Nanobody edits against a Clostridiaceae nucleotidyltransferase domain protein

Target, a polymerase beta nucleotidyltransferase domain-containing protein from Clostridiaceae: MKDKIKNILNVHGIDVCFLFGSYGTSRFNEDSDIDIAILGDIDFLDTLPLLEKLEDELKREVDLIKADEVYPIIQLAIAHRCDIVFCKDNKKLQSFLLKSKKWYEEEYRFWKKCYAAEY

Starting nanobody, numbered sequentially along the chain: QVQLVETGGGLVQPGGSLRLSCTASGFTFSYYKMHWVRQAPGKGLEWLSSISRRGLFTSYADSVKGRFTISRDNAKNTLYLQMNSLQPDDTAVYFCARGAGYGGRFAMDYWGQGTQVTVSS

Predicted starting complex, target first:
């Protein structure tokens, strides 16, 4: 699975790629979506042909998000799992991980009861 | 300007069927994941079904799985919901919604005005 994702998404404008969500958990099944998070400046419209190729290869719906543009609890889930498909920019990766760690240390315990536990 | 218009609602007896349509304009319909959502009287919004940009992948809430079928015709800019085996609990206003660009499963940025479905004997 990771090799297929890398072969399609390793393009200009996608610098780091993560898996998250149900993939690799006990809740993952044959009908589950594949959730992918990226760091990079690629525009939404440029992702559409890539997502079509991914869906054709994986035979599953693929949802793609920018890892640093979602709710902080989701950013923390991505960073904590740290399930990297590829990384072409270690500085971006480390900056993302550091921001998520700082958020955990300062805010997460306060907000934990407002968000569901990961499952 | 983005516009979504639902049609096909009405009064139907329990066990009956309805087909809802949602006509899209003001954007490239085939670029977006689409959803059906309903709101029963005095209740919050309930997600029902989603369909991928090309129509190849669908998902359903447990409450409607096996009874409702989502589809789309990208050439006609139209989203559909075929509803079978309707029950009084299905009485609601039904909305179509456009998935936001990134994160389409969790974010909906434009909604129609809704069409009323009433299931009553």
């Amino acid at each position: 699975m990771k090799d297929k994702i890398k072969n399609i998404l390793n393009v200009h404008g996608i610098d780091v790629c993560f898996l998250f969500g149900s993939y690799g958990t006990s809740r993952f099944n044959e009908d589950s979506d594949i959730d992918i998070a990226i760091l990079g400046d690629i525009d939404f419209l440029d992702t559409l042909p890539l997502l079509e190729k991914l869906e054709d290869e994986l035979k599953r719906e693929v949802d793609l998000i920018k890892a640093d543009e979602v709710y902080p609890i989701i950013q923390l889930a991505i960073a904590h799992r740290c399930d990297i498909v590829f990384c072409k920019d270690n500085k971006k990766l480390q900056s993302f991980l550091l921001k998520s760690k700082k958020w955990y240390e300062e805010e997460y315990r306060f907000w934990k009861k407002c968000y569901a536990a990961e499952y | 300007q983005v516009q979504l218009v639902e049609t096909g609602g009405g009064l139907v007896q329990p066990g009956g069927s309805l087909r809802l349509s949602c006509t899209a304009s003001g954007f490239t319909f085939s670029y977006y994941k689409m959803h059906w959502v309903r709101q029963a009287p005095g209740k919050g919004l309930e997600w029902l079904s989603s369909i991928s940009r090309r129509g190849l992948f669908t998902s359903y809430a447990d409450s409607v799985k096996g009874r409702f079928t989502i589809s789309r015709d990208n050439a006609k800019n139209t989203l559909y919901l075929q509803m079978n085996s309707l029950q009084p609990d299905d009485t609601a206003v039904y909305f179509c919604a456009r998935g936001a660009g990134y994160g389409g499963r969790f974010a909906m940025d434009y909604w129609g005005q809704g069409t009323q479905v009433t299931v009553s004997s």

All structures and effects on binding described here are computed by a model, not measured.

1. Q: What does R54H, in CDR2 of the starting nanobody, do? A: It is predicted to impair binding. The binder's Arg54 lies against Glu52 and forms a salt bridge with Asp56, both on a target helix. With histidine, the model cannot place the nanobody reliably. Histidine is shorter and mostly uncharged, so it probably makes a poorer partner for this acidic patch. Arg54 stays.

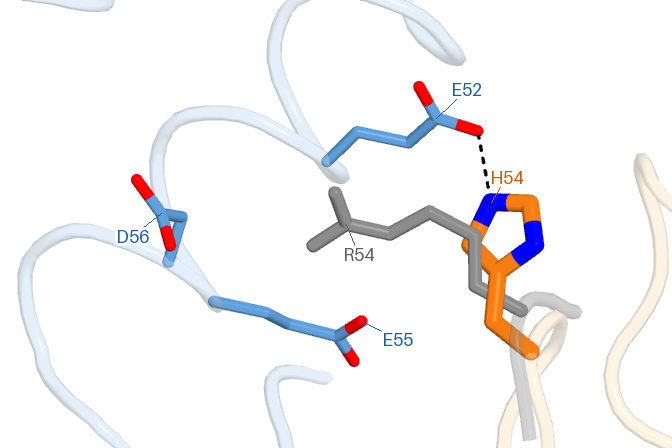
R54H beside target Glu52, Glu55 and Asp56, with the old side chain in gray, the new one in orange and target residues in blue. In every panel, a dashed line is a polar contact in that particular model; a bond that most other predictions lack is treated as absent in the text.

2. Q: How does G104Y, which puts an aromatic ring into CDR3, compare with the start? A: The mutant is predicted to bind better. Gly104 has no lasting contact with the target, whereas Tyr104 rests against the target's Phe20, Ile65 and Ile74. The ring likely covers a hydrophobic surface that glycine leaves open. G104Y is carried forward in the best design so far.

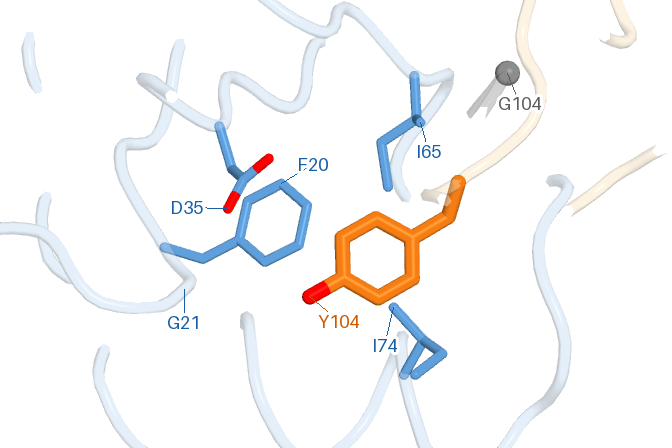
G104Y near target Phe20, Gly21, Asp35, Ile65 and Ile74, with the old binder laid onto the new pose.

3. Q: What follows when CDR2 takes S52R/F57Q? A: Predicted affinity falls sharply. Beforehand, the binder's Ser52 touches target Glu61, and its Phe57 lies across target Glu55, Lys59, Arg60 and Glu61. The mutant has no dependable pose. Charged side chains have nonpolar stems that a ring can cover, so glutamine may lose useful packing, while arginine may be too bulky for the serine's place. The two effects cannot be separated, and neither edit is kept.

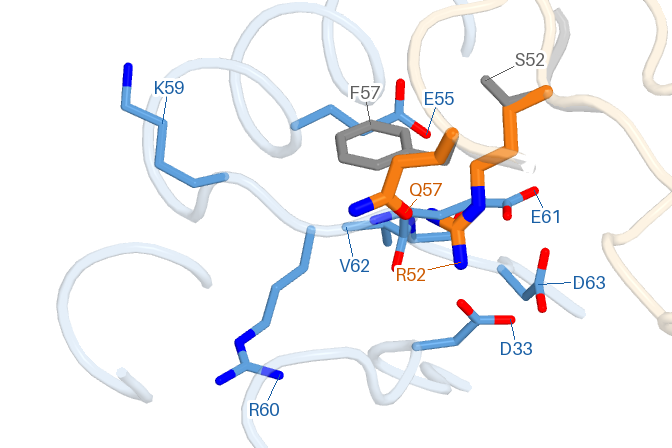
S52R/F57Q laid onto the earlier pose, near target Asp33, Glu55, Lys59, Arg60, Glu61 and Asp63.

4. Q: How does Y102L, trading a CDR3 ring for a branched aliphatic side chain, fare? A: It scores about level with the best design so far. Tyr102 hydrogen-bonds to the target backbone at Ile42 and Phe44, and packs against target Asp43, Phe44, Thr47, Leu64, Ile65 and Lys66. Leucine retains only the contacts with Phe44, Leu64 and Lys66. That suggests hydrophobic filling matters more here than the hydrogen bonds. With no gain, the design keeps Tyr102.

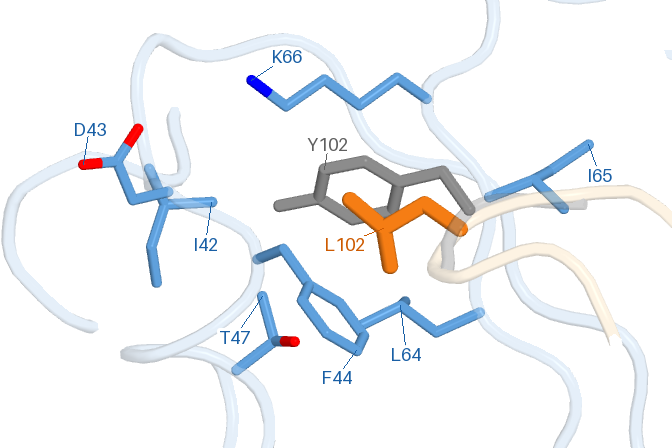
Y102L among target Ile42, Asp43, Phe44, Thr47, Leu64, Ile65 and Lys66.

5. Q: And if the same position takes a negative charge, with Y102E? A: This mutant is predicted to bind far worse. Tyrosine's packing around target Phe44 and Leu64 gives way to a complex the model cannot settle. Glutamate is not very different from leucine in size, so the likely problem is the cost of taking a charge out of water and pressing it against nonpolar groups. The edit is dropped.

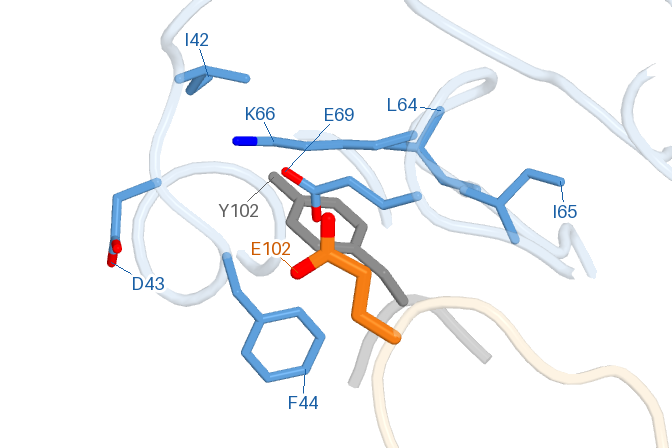
Y102E with target Ile42, Asp43, Phe44, Leu64, Ile65, Lys66 and Glu69.

6. Q: What about Y102G, which leaves that position without a side chain? A: It scores below the best design so far. Glycine only grazes target Phe44, Leu64, Ile65 and Val70, and tyrosine's close packing and hydrogen bonds are gone. Since leucine does without those bonds at no evident cost, the missing nonpolar bulk is the more probable cause. Tyr102 remains.

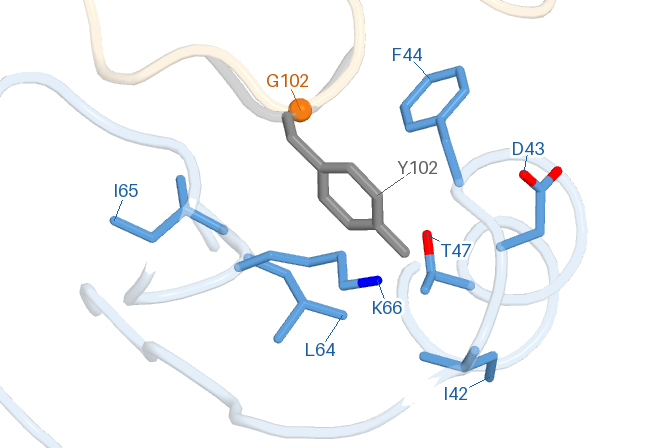
Y102G with target Ile42, Asp43, Phe44, Thr47, Leu64, Ile65 and Lys66.

7. Q: What comes of Y32W/R54Y, with new aromatic residues in CDR1 and CDR2? A: The pair is expected to reduce affinity greatly. The binder's Tyr32 leans on target Phe44, and in the best design so far Arg54 makes salt bridges with target Glu55 and Asp56. No trustworthy arrangement emerges for the mutant. Losing the positive charge plausibly hurts, as in mutant 1, but the share due to the larger tryptophan is unknown. Both edits are set aside.

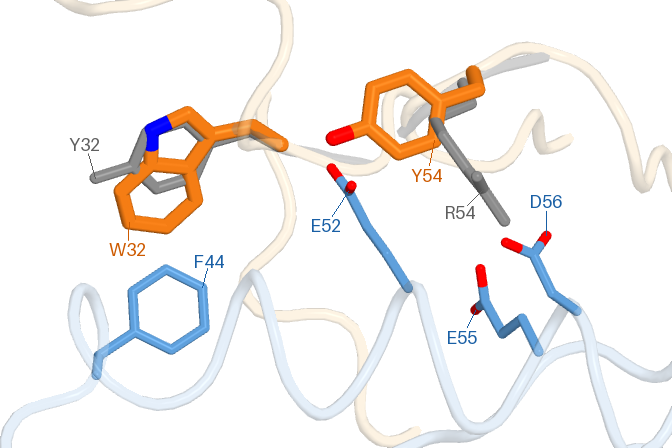
Y32W/R54Y laid onto the earlier pose, with target Phe44, Glu52, Glu55 and Asp56.

8. Q: How does R53E, a charge reversal in CDR2, affect the design? A: Predicted affinity drops steeply. Arg53 lies against Leu48 on the target helix, and with glutamate the nanobody's position becomes uncertain. Glutamate offers less nonpolar surface to that leucine and may also be repelled by the target's nearby Glu55. The design keeps Arg53.

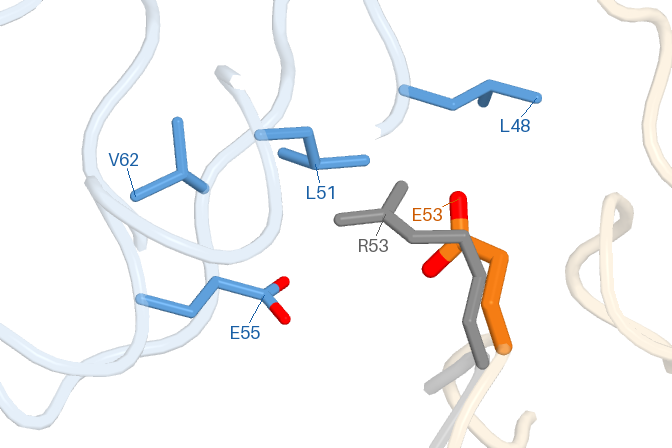
R53E next to target Leu48, Leu51, Glu55 and Val62.

9. Q: What happens with R53K/Y104H, spanning CDR2 and CDR3? A: The mutant scores far below the best design so far. The old residues meet hydrophobic parts of the target: Arg53 touches Leu48, and Tyr104 touches Phe20, Ile65 and Ile74. The new contacts are too uncertain to read. Lysine preserves the charge but not the shape, and histidine is smaller and more polar than tyrosine, so either could disturb the packing. Neither is carried forward.

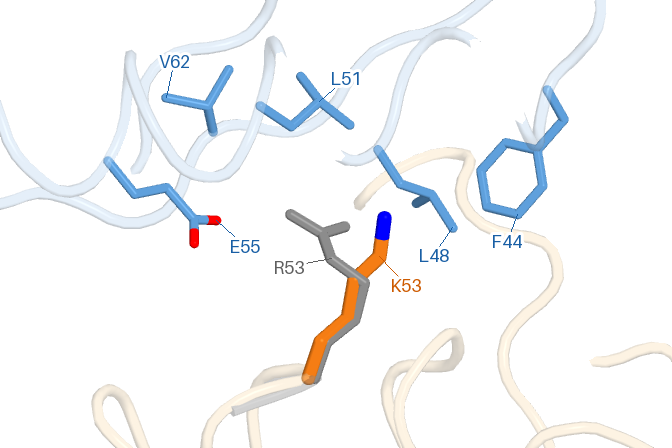
The R53K edit laid onto the earlier pose, with target Phe44, Leu48, Leu51, Glu55 and Val62.

10. Q: How does an aliphatic side chain do in place of the CDR3 ring, in Y104L? A: It is predicted to bind worse. Leu104 contacts target Tyr71 instead of Phe20, Ile65 and Ile74. Elsewhere, the binder's Tyr32 loses target Phe44, and its Tyr102 loses the hydrogen bond to Ile42 and the contact with Asp43. Being hydrophobic seems insufficient here, and the broad ring may help seat the neighboring residues. Tyr104 stays.

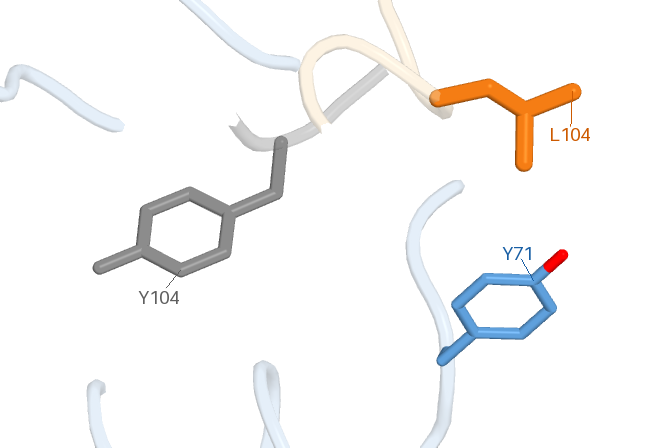
Y104L and target Tyr71, with the old binder laid onto the new pose.

11. Q: What is the effect of G103V, between those two CDR3 tyrosines? A: The edit is expected to reduce affinity. Valine, like glycine, merely brushes target Ile65, while the binder's Tyr102 loses its hydrogen bonds to the target backbone at Ile42 and Phe44 and its contact with Asp43. Mutant 4 tolerates those same losses, so the contacts do not fully explain the result. Perhaps the loop needs a backbone shape that valine resists. Gly103 is retained.

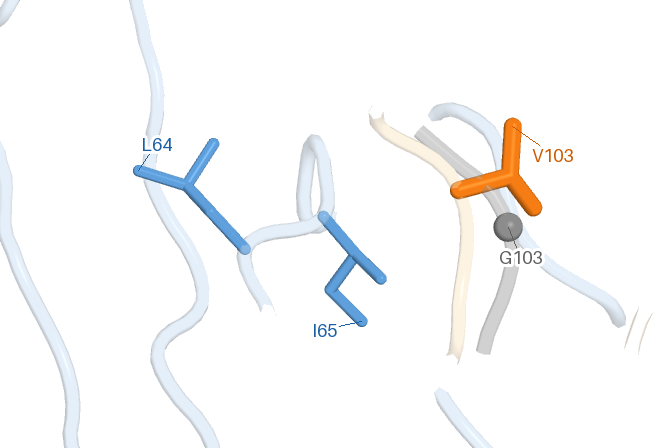
G103V beside target Leu64 and Ile65.

12. Q: Where does R54N/Y102R, with one edit in CDR2 and one in CDR3, rank? A: It is predicted to impair binding severely. It removes Arg54's salt bridges to target Glu55 and Asp56 along with Tyr102's fit around target Phe44 and Leu64, and the model finds no convincing complex. Mutants 1 and 5 make both edits suspect, since one takes a positive charge from an acidic patch and the other brings a charge to a largely nonpolar one. Neither is isolated, and both are discarded.

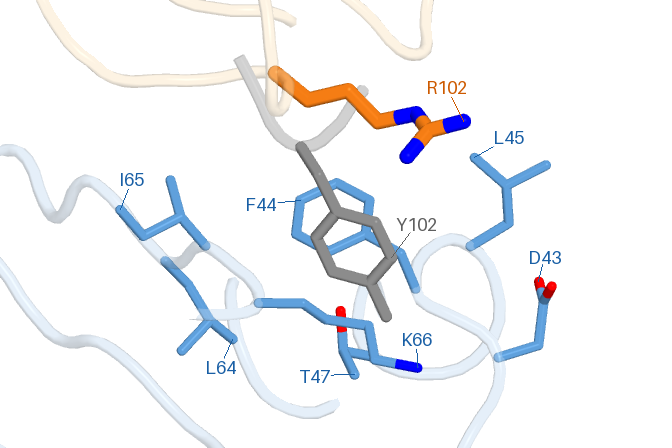
The Y102R edit among target Asp43, Phe44, Leu45, Thr47, Leu64, Ile65 and Lys66.

13. Q: What does Y31M do in CDR1? A: Predicted affinity falls a long way. Tyr31 covers Leu45 and Leu48 on the target helix, and the methionine mutant cannot be positioned with confidence. Methionine is also hydrophobic, so the old contacts alone do not account for so large a drop. A flat, rigid ring may cover these leucines better than a flexible chain. Tyr31 is kept.

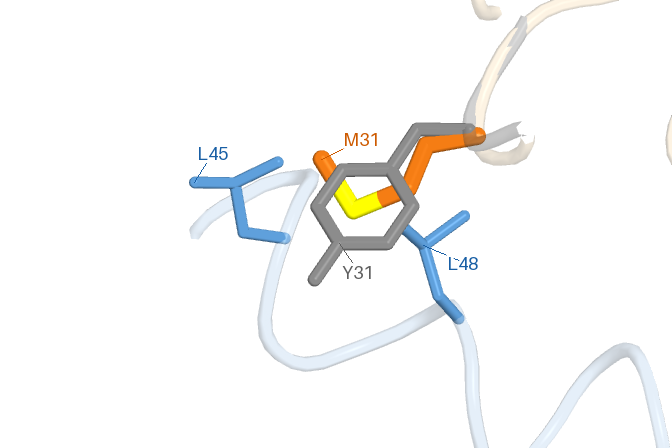
Y31M laid onto the earlier pose, beside target Leu45 and Leu48.

14. Q: How does R53F/Y102L, across CDR2 and CDR3, compare? A: It scores above the best design so far. Where Arg53 touches only target Leu48, Phe53 reaches Leu48, Leu51 and Glu52. Leu102 gives up tyrosine's hydrogen bonds but still sits against target Phe44, Thr47, Leu64 and Lys66. Because Y102L alone makes little difference, the gain probably comes from phenylalanine covering more of the helix, though the edits may also cooperate. Both are carried forward.

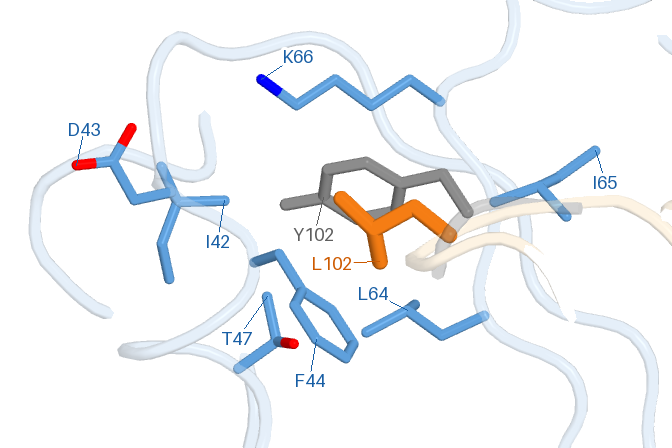
The Y102L edit of this pair, with target Ile42, Asp43, Phe44, Thr47, Leu64, Ile65 and Lys66.

15. Q: What results from K33D, which swaps a basic CDR1 residue for an acidic one? A: The mutant is predicted to bind much worse. Lys33 forms salt bridges with the target's Glu61 and Asp63, and with aspartate no reliable binding mode appears. The edit presumably turns attraction into repulsion between carboxylates. Lys33 remains.

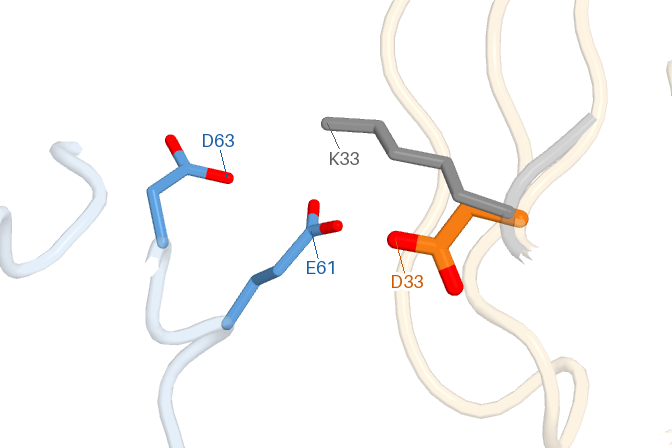
K33D laid onto the earlier pose, near target Glu61 and Asp63.

16. Q: How does the design respond to F53E in CDR2? A: It scores far lower. Phe53's contacts with target Leu48, Leu51 and Glu52 give way to an ill-defined complex. As in mutant 8, glutamate appears poorly matched to leucines bordered by acidic residues, whichever side chain it replaces. Phe53 stays.

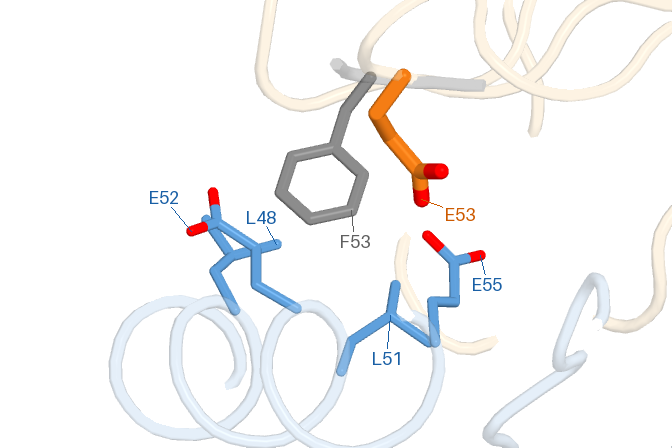
F53E beside target Leu48, Leu51, Glu52 and Glu55.

17. Q: What happens when G101P puts a proline into CDR3? A: Predicted affinity rises. Gly101 hardly reaches target Phe44, whereas Pro101 packs against it. Proline's ring often pairs well with aromatic side chains, and its restricted backbone may also hold the loop near its bound shape. G101P is kept.

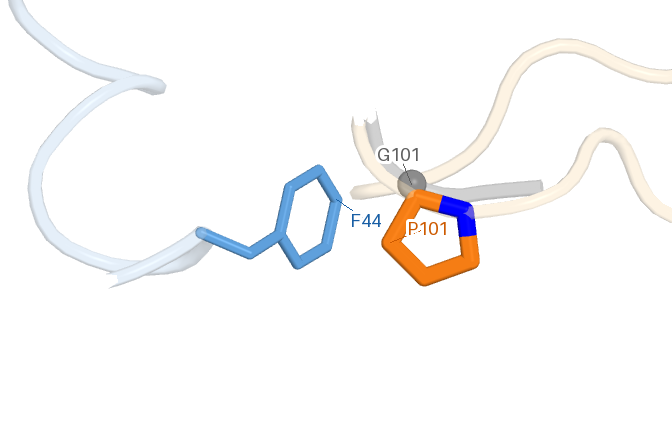
G101P next to target Phe44.

The best design overall is mutant 17, which carries R53F/G101P/Y102L/G104Y. It is predicted to bind far better than the start, with moderate confidence in the modelled interface.

Its sequence: QVQLVETGGGLVQPGGSLRLSCTASGFTFSYYKMHWVRQAPGKGLEWLSSISFRGLFTSYADSVKGRFTISRDNAKNTLYLQMNSLQPDDTAVYFCARGAPLGYRFAMDYWGQGTQVTVSS

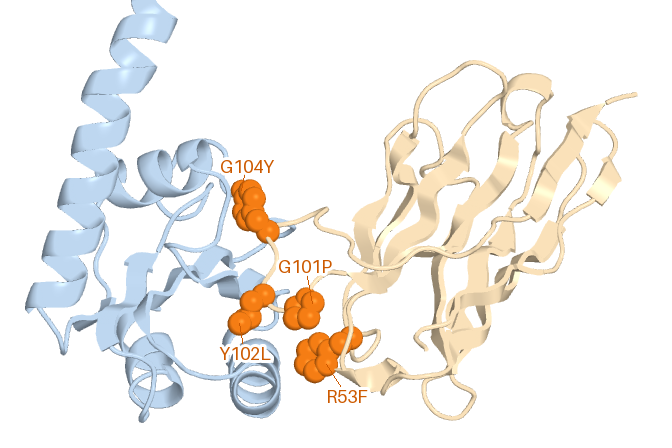
The whole final complex, with the target in pale blue, the binder in pale orange and the side chains that differ from the start as orange spheres.

For this target, the predictions favor hydrophobic packing flanked by positive charges. On the target helix, they favor aromatic rings at binder positions 31 and 53, covering Leu45, Leu48 and Leu51. Around target Phe44 and Leu64, they favor proline at 101 and leucine or tyrosine at 102, with the binder's Tyr32 also touching Phe44. Glycine is preferred to valine at 103, and tyrosine at 104 suits the target's Phe20, Ile65 and Ile74.

The charged contacts come from binder Lys33, paired with target Glu61 and Asp63, and binder Arg54, paired with target Glu55 and Asp56. The binder's Arg105 bridges to target Asp35 but is never varied, and its Ser52 and Phe57, near target Glu61, are only changed together, so their individual importance is unknown.

The predictions argue against acidic residues at binder positions 33, 53 and 102, against giving up Arg54, against stripping the side chain from 102, and against replacing the rings at 31 and 104 with methionine and leucine respectively.